# Shaping an antibody Fv against RegX3

How can an antibody grip a surface crowded with carboxylates? This site on the bacterial sensory transduction protein RegX3 mixes acidic strands and loops with a few nonpolar patches. Burying an acid costs it its water, so a binder must offer hydrogen bonds or positive charge in return while still fitting the surface. Every structure and binding outcome here is predicted, and none is measured.

Target: MILLLDERQQEELAQYLLERTTKTRTETMCFHLKHNWKQDSPLTEFQEGDLYICLEYRRVIVHEQEIALTIKEFDILLLLIMNPNRVFTYEVIMDLVWNEDYTYYSRKAINNHVCNLRKKLKTEPGDPDYIKSVTGIGYKFALP

Starting Fv: VH: QVQLVQSGGGLVKPGGSLRLSCAASGFSFGYYSMSWIRQAPGKGLEWVSDINQSGSNTEYADFVKGRLTISRDNVKNSMYLHMNSLRVEDTAVYYCARKIIRDSVWGQGTLVTVSA VL: EIVMTQSPGTLSLSPGETATLSCRASQMIDNVFLAWYQQRRGQAPRLLIYGASSRHTDTPDRFRGSGSGTDFILTISRLEPEDFAVYYCQYSKKGYRTFGQGTKLEIK

A model of the two together, with the target as the first chain:
């Protein structure tokens, strides 16, 4: 069910989550430098059409304009784009993005966040609908 | 595999008109914004115009505004630059391009010469 | 309006040497929109570096982008004959499609 990430993607997602939970980012940077890690470690980036995402900097760019997303909107988008055309069920989205048990209220919460996310990604009339609903099941990132 | 093939261009007198064409293949053309960039002989690169995926939004550099029109046909996977009221200073190689953050794809260039 | 100024205008070096090319923005810019292009004579430009420091997949490791804010550097180590070309930086944010004037890297 969550075999959608390769080993490198899993490690980078874990690093991202670690940075969200640390008290300061300065401590995290000092730790990396102290352990002599590579300064220019490869970024985890995605590009589909005019949509660009960078995990490490939490950046979303459409039409060469930055788009501000909430934490949940970003995490949903990231999850979906990591495995294009793969359907993520409401249960899997709740587990991976919220880290919570699925309840009968979860579907509405997910739908509200996805609705807002889709509106923000559509910066101009005629922009693609990157995220597709699979009725009664969940969502996917659609490739053309 | 991803390719932009340009056509059109040539010699035209000042005040004349031309239509440049850019045919796309190997990617989903309608998912990408497209650009025209030009380069006068012996000079640097100069942005001309952009068009979004649907063609609903276009932008133009000040120096060509009102004389050039960008358009696209997503059924034919093609983009066009309609050039009118051409001037000698419009003489350049014109490139079509698909430019995104992580990548760019350029056509081979089309020479437009405006000369009396 | 943002102006991108490249220096030097021409750089004469021999194969095996290291080239350092400068690009300065007239005001602070976001690194993600800073790109470097190579144009060989008679060819269309090609992307070398995006986001100021990220190599395009076809870009050899000897090409390295660095800098932030207003000052950006392209470093080309161990110059090879095919590296002798013109290099452009570009700020590509929507509303600001500005190329630098180019640096010609020529063989000494």

Numbering is sequential along each chain. Binder residues are marked VH or VL, and unmarked residues belong to the target. Each variant is compared with the parent sequence, the best design up to that point.

## VH Y to K at position 32, VH R to M at position 102

Q: What happens with lysine in CDR-H1 and methionine in CDR-H3?

A: Computed binding goes down sharply. VH Y32 rests on G49, while VH R102 lies along E45, Q47 and Y52 and forms a salt bridge with E45. The variant docks differently, with VH K32 near the like charge of R58 and VH M102 against F46, L55, L78 and M82. Either change could be responsible, and neither is kept.

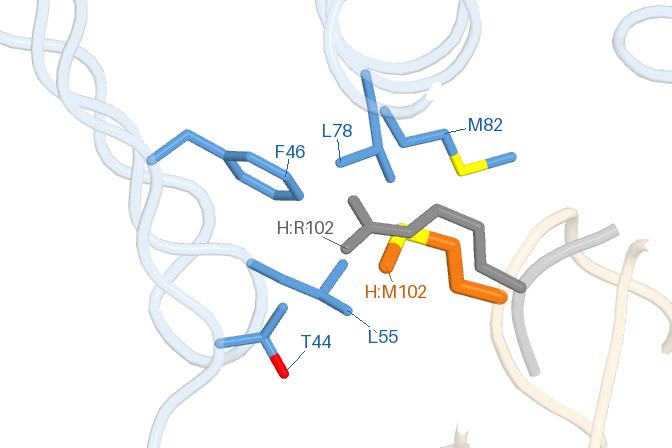
VH R to M at position 102 near F46, L55, L78 and M82, with the old binder laid onto the new pose (old side chain gray, new orange, target blue). Only one of the repeated predictions is pictured each time, with dashes for its possible hydrogen bonds; the text counts only contacts that most of the models share.

## VH Y to D at position 31, VL D to G at position 30

Q: Suppose CDR-H1 gains an acid while CDR-L1 gives one up?

A: The variant is far less likely to bind, by the model, and has no reliable pose. In the parent sequence, which stands, VH Y31 covers P128, Y130 and P144, and VL D30 pairs with R59. Aspartate probably suits that largely nonpolar patch poorly, and glycine cannot form the salt bridge.

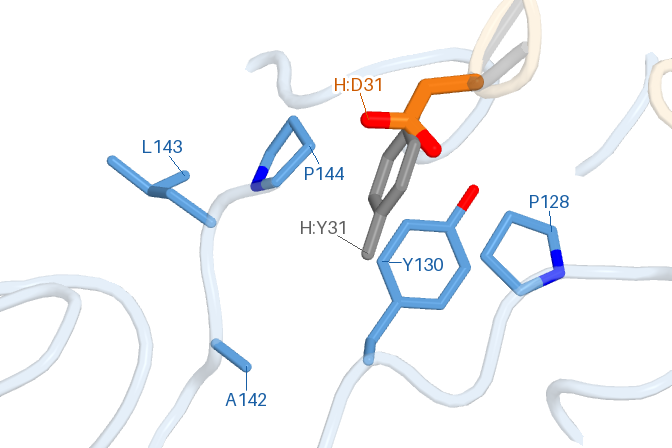
VH Y to D at position 31 near P128, Y130 and P144, with the variant laid onto the earlier pose.

## VH Y to N at position 31, N to R at position 52, Q to Y at position 53

Q: How does asparagine in CDR-H1 fare alongside arginine and tyrosine in CDR-H2?

A: Predicted affinity is higher, and this becomes the parent sequence. VH N52 only hydrogen-bonds to and touches E124, whereas VH R52 also reaches T123 and forms a salt bridge with D127. VH Y53 retains glutamine's hydrogen bond to target D50, drops the one to H63, and lies against D127 and P128. VH N31 trades tyrosine's broad contact for L143. A better match to the acidic loop plausibly helps, though no change is isolated.

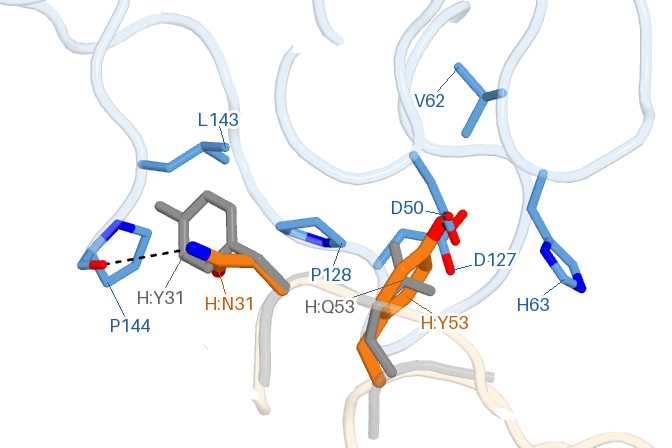
VH Q to Y at position 53 and Y to N at position 31, with target D50, D127, P128 and L143.

## VH D to S at position 50, VL F to Y at position 33, VL Y to G at position 50

Q: What follows from serine in CDR-H2, tyrosine in CDR-L1 and glycine in the VL framework?

A: Computed binding drops steeply, so all are discarded. VL Y33 keeps phenylalanine's contacts with I61 and E64 and adds a hydrogen bond to the E66 backbone. However, VH S50 loses aspartate's bond to H63, and VL G50 loses tyrosine's bond and packing with E45. These losses seem to outweigh the gain.

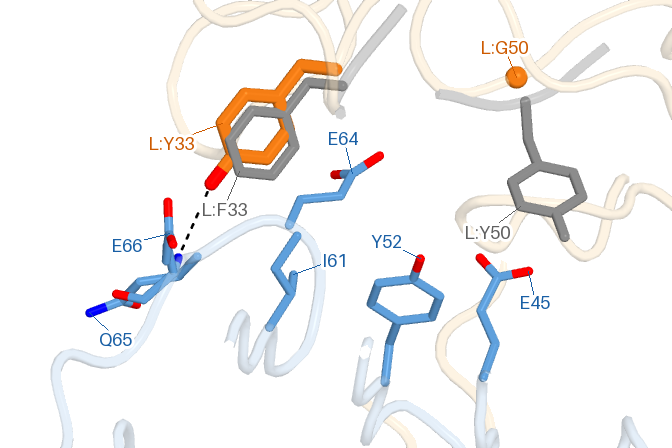
VL F to Y at position 33 and Y to G at position 50, with E45, I61, E64 and E66.

## VH S to F at position 33, VL R to K at position 97

Q: What about an aromatic ring in CDR-H1 with a different cation in CDR-L3?

A: The pair raises predicted affinity and is carried forward. VH F33 gives up serine's hydrogen bonds to target D50 and H63 but still sits against H63. VL K97 preserves arginine's salt bridge with E64. A ring may cover histidine better than serine does, although the contacts alone do not explain the gain.

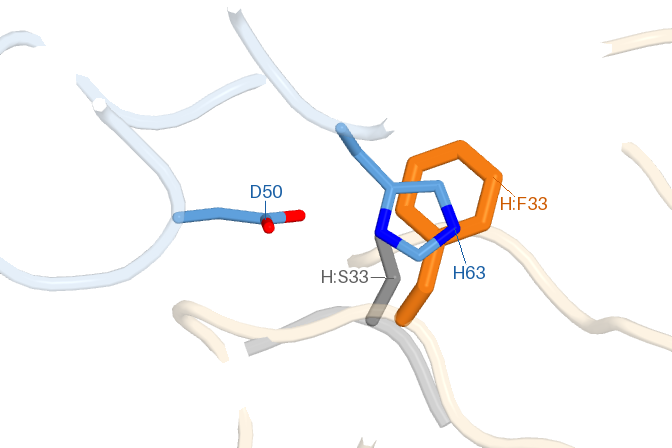
VH S to F at position 33 beside target D50 and H63.

## VH Y to R at position 53, I to Y at position 101, R to P at position 102

Q: What does the model make of arginine in CDR-H2 with tyrosine and proline in CDR-H3?

A: Binding becomes much less likely, no convincing pose emerges, and the parent sequence stays. The variant removes the VH Y53 ring and replaces VH I101, which fits against Y52 and I61. Proline also lacks both the long side chain and the backbone NH of VH R102, so it may disrupt the hydrogen bonding to E45 and Q47.

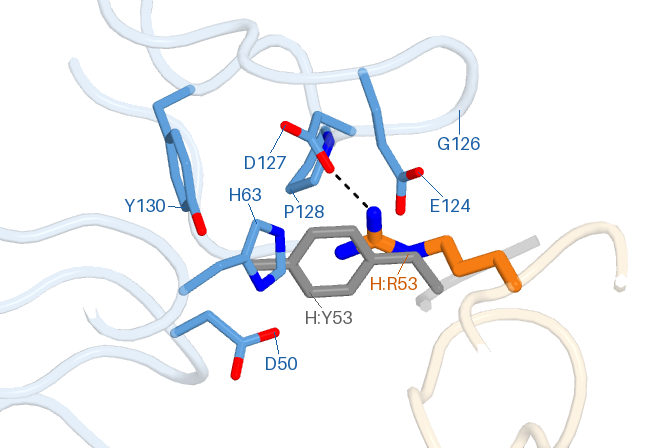
VH Y to R at position 53 near target D50, D127 and P128.

## VH R to P at position 52, I to T at position 100

Q: How do proline in CDR-H2 and threonine in CDR-H3 compare with the parent sequence?

A: Computed binding is about level, and neither is adopted. VH P52 touches E124 but loses arginine's salt bridges to E124 and D127. VH T100 keeps isoleucine's contact with Q47 but not with target D50. New contacts from VH F33 and VH Y53 may compensate, so those salt bridges appear dispensable here.

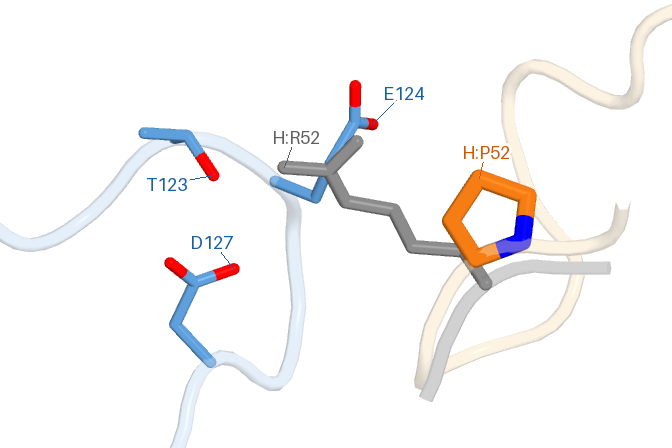
VH R to P at position 52 beside T123, E124 and D127.

## VH N to R at position 31, VH Y to D at position 53, VL F to Y at position 33

Q: What if CDR-H1 gains a cation, CDR-H2 an acid and CDR-L1 a hydroxyl?

A: Predicted affinity is far lower, and the variant is dropped. The Fv docks differently: VH R31 leaves P128 for the like-charged R58, VH D53 only grazes I71, and VL Y33 moves from I61 and E64 to V92, D95 and L96. In the old pose, VH D53 would face target D50 and D127, so repulsion is one plausible cause.

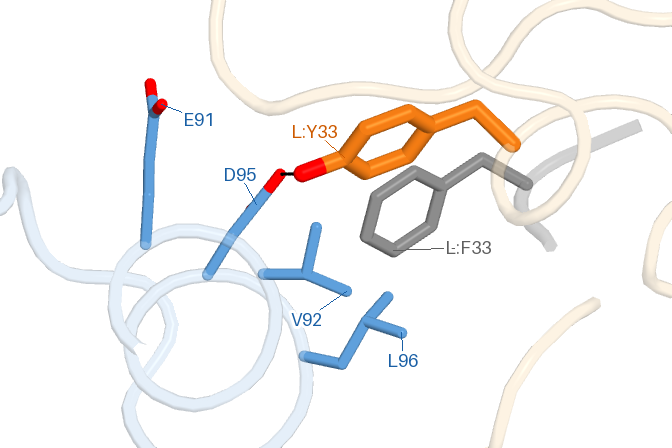
VL F to Y at position 33 near V92, D95 and L96, with the old binder laid onto the new pose.

## VH Y to V at position 53, S to N at position 56

Q: How does CDR-H2 respond to valine and asparagine?

A: Computed binding falls a long way, leaving the parent sequence in place. VH V53 still touches D127 and P128 but loses tyrosine's packing and hydrogen bond with target D50. VH S56 only brushes E124 and P125, and VH N56 makes no lasting contact. Tyrosine's reach and hydroxyl look like the larger loss.

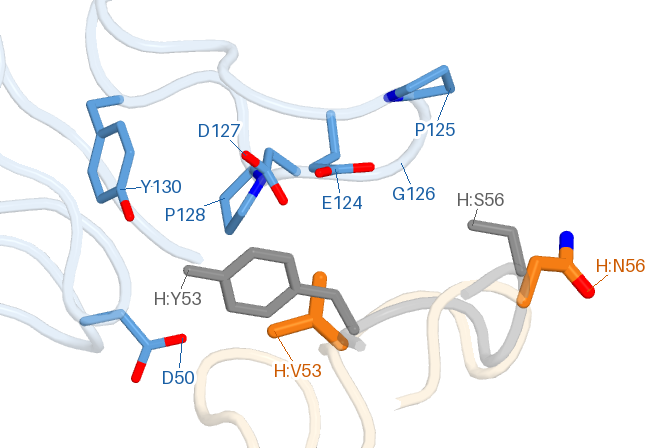
VH Y to V at position 53 and S to N at position 56, with target D50, E124, P125, D127 and P128.

## VH F to S at position 33, Y to R at position 53

Q: What comes of serine in CDR-H1 and arginine in CDR-H2, each in place of a ring?

A: By the model, this variant is less likely to bind, and it is set aside. VH S33 regains hydrogen bonds to target D50, while VH R53 forms salt bridges with target D50 and D127 and a hydrogen bond to Y130. These polar gains may not repay the cost of shedding water and losing aromatic surface.

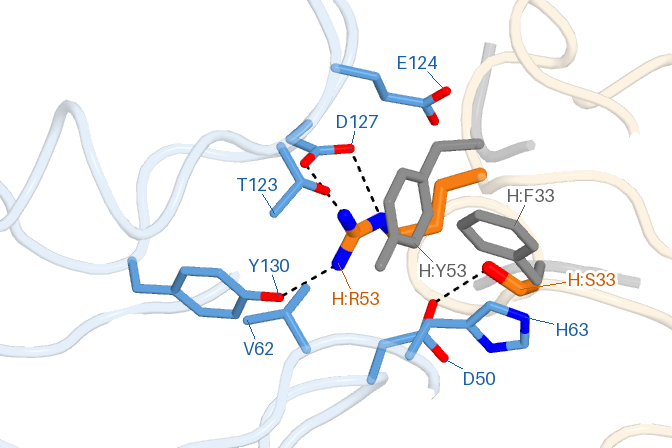
VH Y to R at position 53 and F to S at position 33, with target D50, H63, D127 and Y130.

## VH N to H at position 31, S to F at position 56

Q: What is the effect of adding rings to CDR-H1 and CDR-H2?

A: Predicted affinity is lower, so neither stays. VH H31 touches P144 instead of asparagine's P128, and VH S28 loses its hydrogen bond to the P144 backbone. VH F56 finds no stable partner, so its nonpolar bulk probably earns nothing.

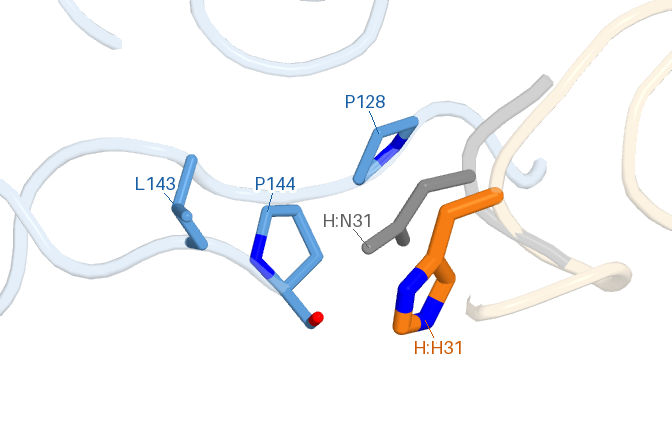
VH N to H at position 31 near P128, L143 and P144.

## VL F to V at position 33, K to R at position 93

Q: Where do valine in CDR-L1 and arginine in CDR-L3 take the design?

A: They take computed binding far down and are not kept. VL V33 loses phenylalanine's hold on I61 and E64, while VL R93, like lysine, scarcely reaches E64. The likelier cause is that valine is too short to cover this patch.

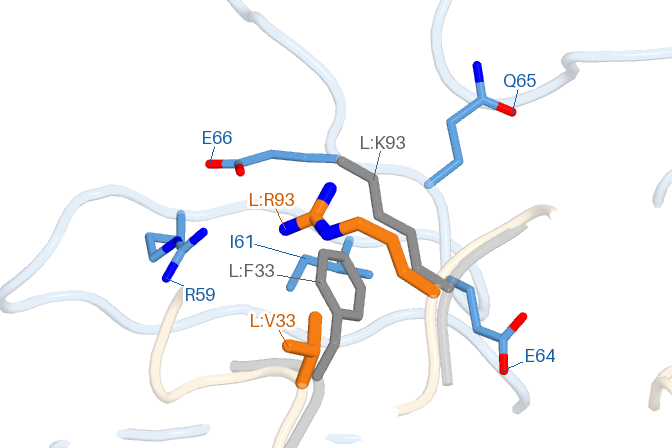
VL F to V at position 33 and K to R at position 93, with I61 and E64.

## VH F to S at position 33, R to N at position 52, Y to Q at position 53

Q: What happens when these CDR-H1 and CDR-H2 positions return to their starting residues?

A: The model finds binding much less likely, and the parent sequence holds. The pose shifts. VH S33 hydrogen-bonds to target D50 and VH Q53 to H63, but VH N52 merely skims the acidic loop, and tyrosine's contacts with target D50 and D127 vanish. The larger residues evidently serve better as a group.

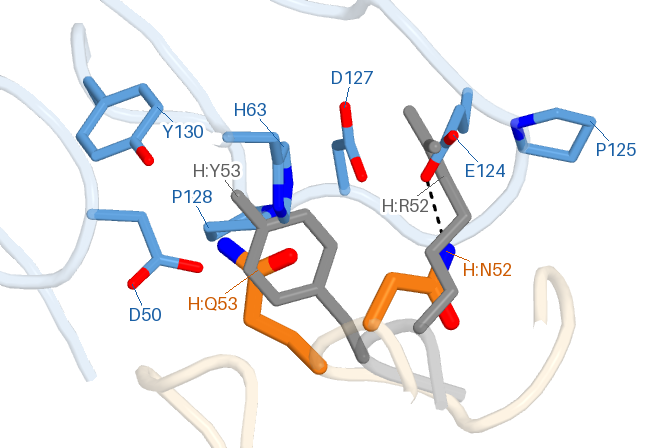
VH Y to Q at position 53 and R to N at position 52, with target D50, H63, E124, D127 and P128.

## VH N to I at position 31, N to S at position 57

Q: What if asparagine gives way to isoleucine in CDR-H1 and to serine in CDR-H2?

A: Computed binding goes up, making this the parent sequence. VH I31 spans P128 and P144, where asparagine touches only P128. VH S57 preserves the hydrogen bond to E124. A nonpolar side chain against proline rings plausibly helps, though the changes are not tested apart.

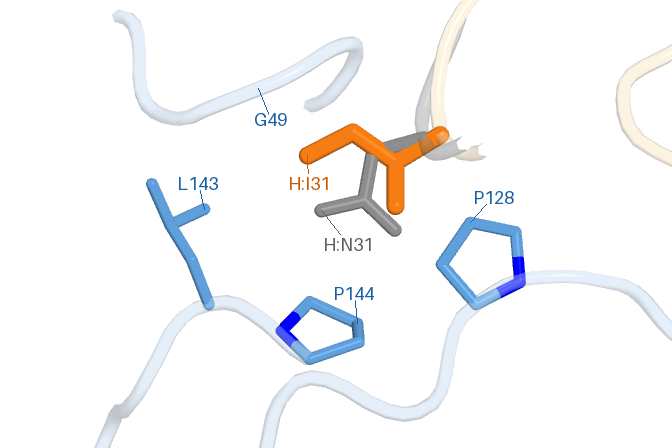
VH N to I at position 31 near P128, L143 and P144.

## VH Y to R at position 32, VL Y to F at position 50

Q: How does the Fv fare with arginine in CDR-H1 and phenylalanine in the VL framework?

A: Predicted affinity is much lower, and both are rejected. VH R32 stays against G49 and adds a salt bridge with target D50. VL F50, lacking the hydroxyl, loses the hydrogen bond to E45 and most of its contact there. Either tyrosine may matter, since every variant replacing one fares much worse in the model.

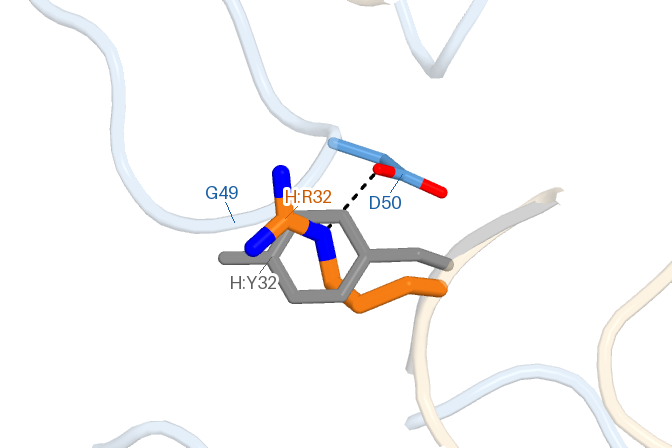
VH Y to R at position 32 beside target G49 and D50.

## What the predictions favor

The best design has a confidently modelled interface and is far more likely to bind than the start, by the model. It carries VH I31, F33, R52, Y53 and S57, plus VL K97.

Final Fv: VH: QVQLVQSGGGLVKPGGSLRLSCAASGFSFGIYFMSWIRQAPGKGLEWVSDIRYSGSSTEYADFVKGRLTISRDNVKNSMYLHMNSLRVEDTAVYYCARKIIRDSVWGQGTLVTVSA VL: EIVMTQSPGTLSLSPGETATLSCRASQMIDNVFLAWYQQRRGQAPRLLIYGASSRHTDTPDRFRGSGSGTDFILTISRLEPEDFAVYYCQYSKKGYKTFGQGTKLEIK

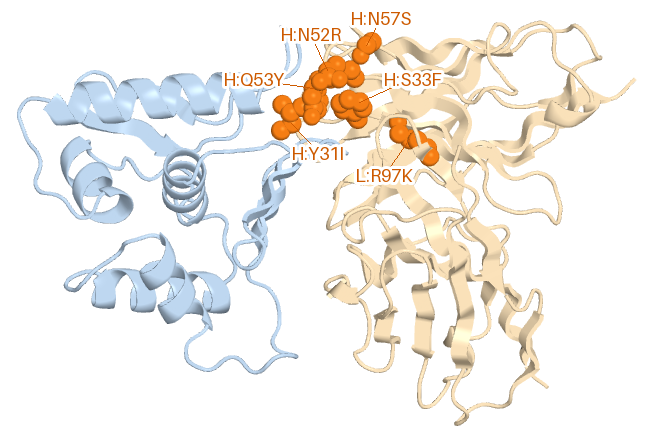
The whole final complex, target pale blue and binder pale orange, with side chains that differ from the start as orange spheres.

The predictions favor aromatic coverage with well-placed polar groups. VH Y53 supplies a ring over D127 and P128 and a hydrogen bond to target D50. VH F33 covers H63, VL F33 covers I61 and E64, and the nonpolar VH I31 lies on P128 and P144. Along the strand bearing E45 and Q47, the model favors keeping VH I101, VH R102 and the hydroxyl of VL Y50, with VH Y32 nearby on G49.

Charges suit particular partners: VL K97 with E64, VL D30 with R59, and VH R52 with E124 and D127, though this last pairing appears replaceable. Small hydroxyl side chains at VH 56 and 57 serve E124.

Because the changes come in groups, individual blame remains uncertain. Still, the predictions argue against acids at VH 31 or 53, bulk at VH 56, shrinking the interface rings, and trading a tyrosine for a cation just because the target is acidic.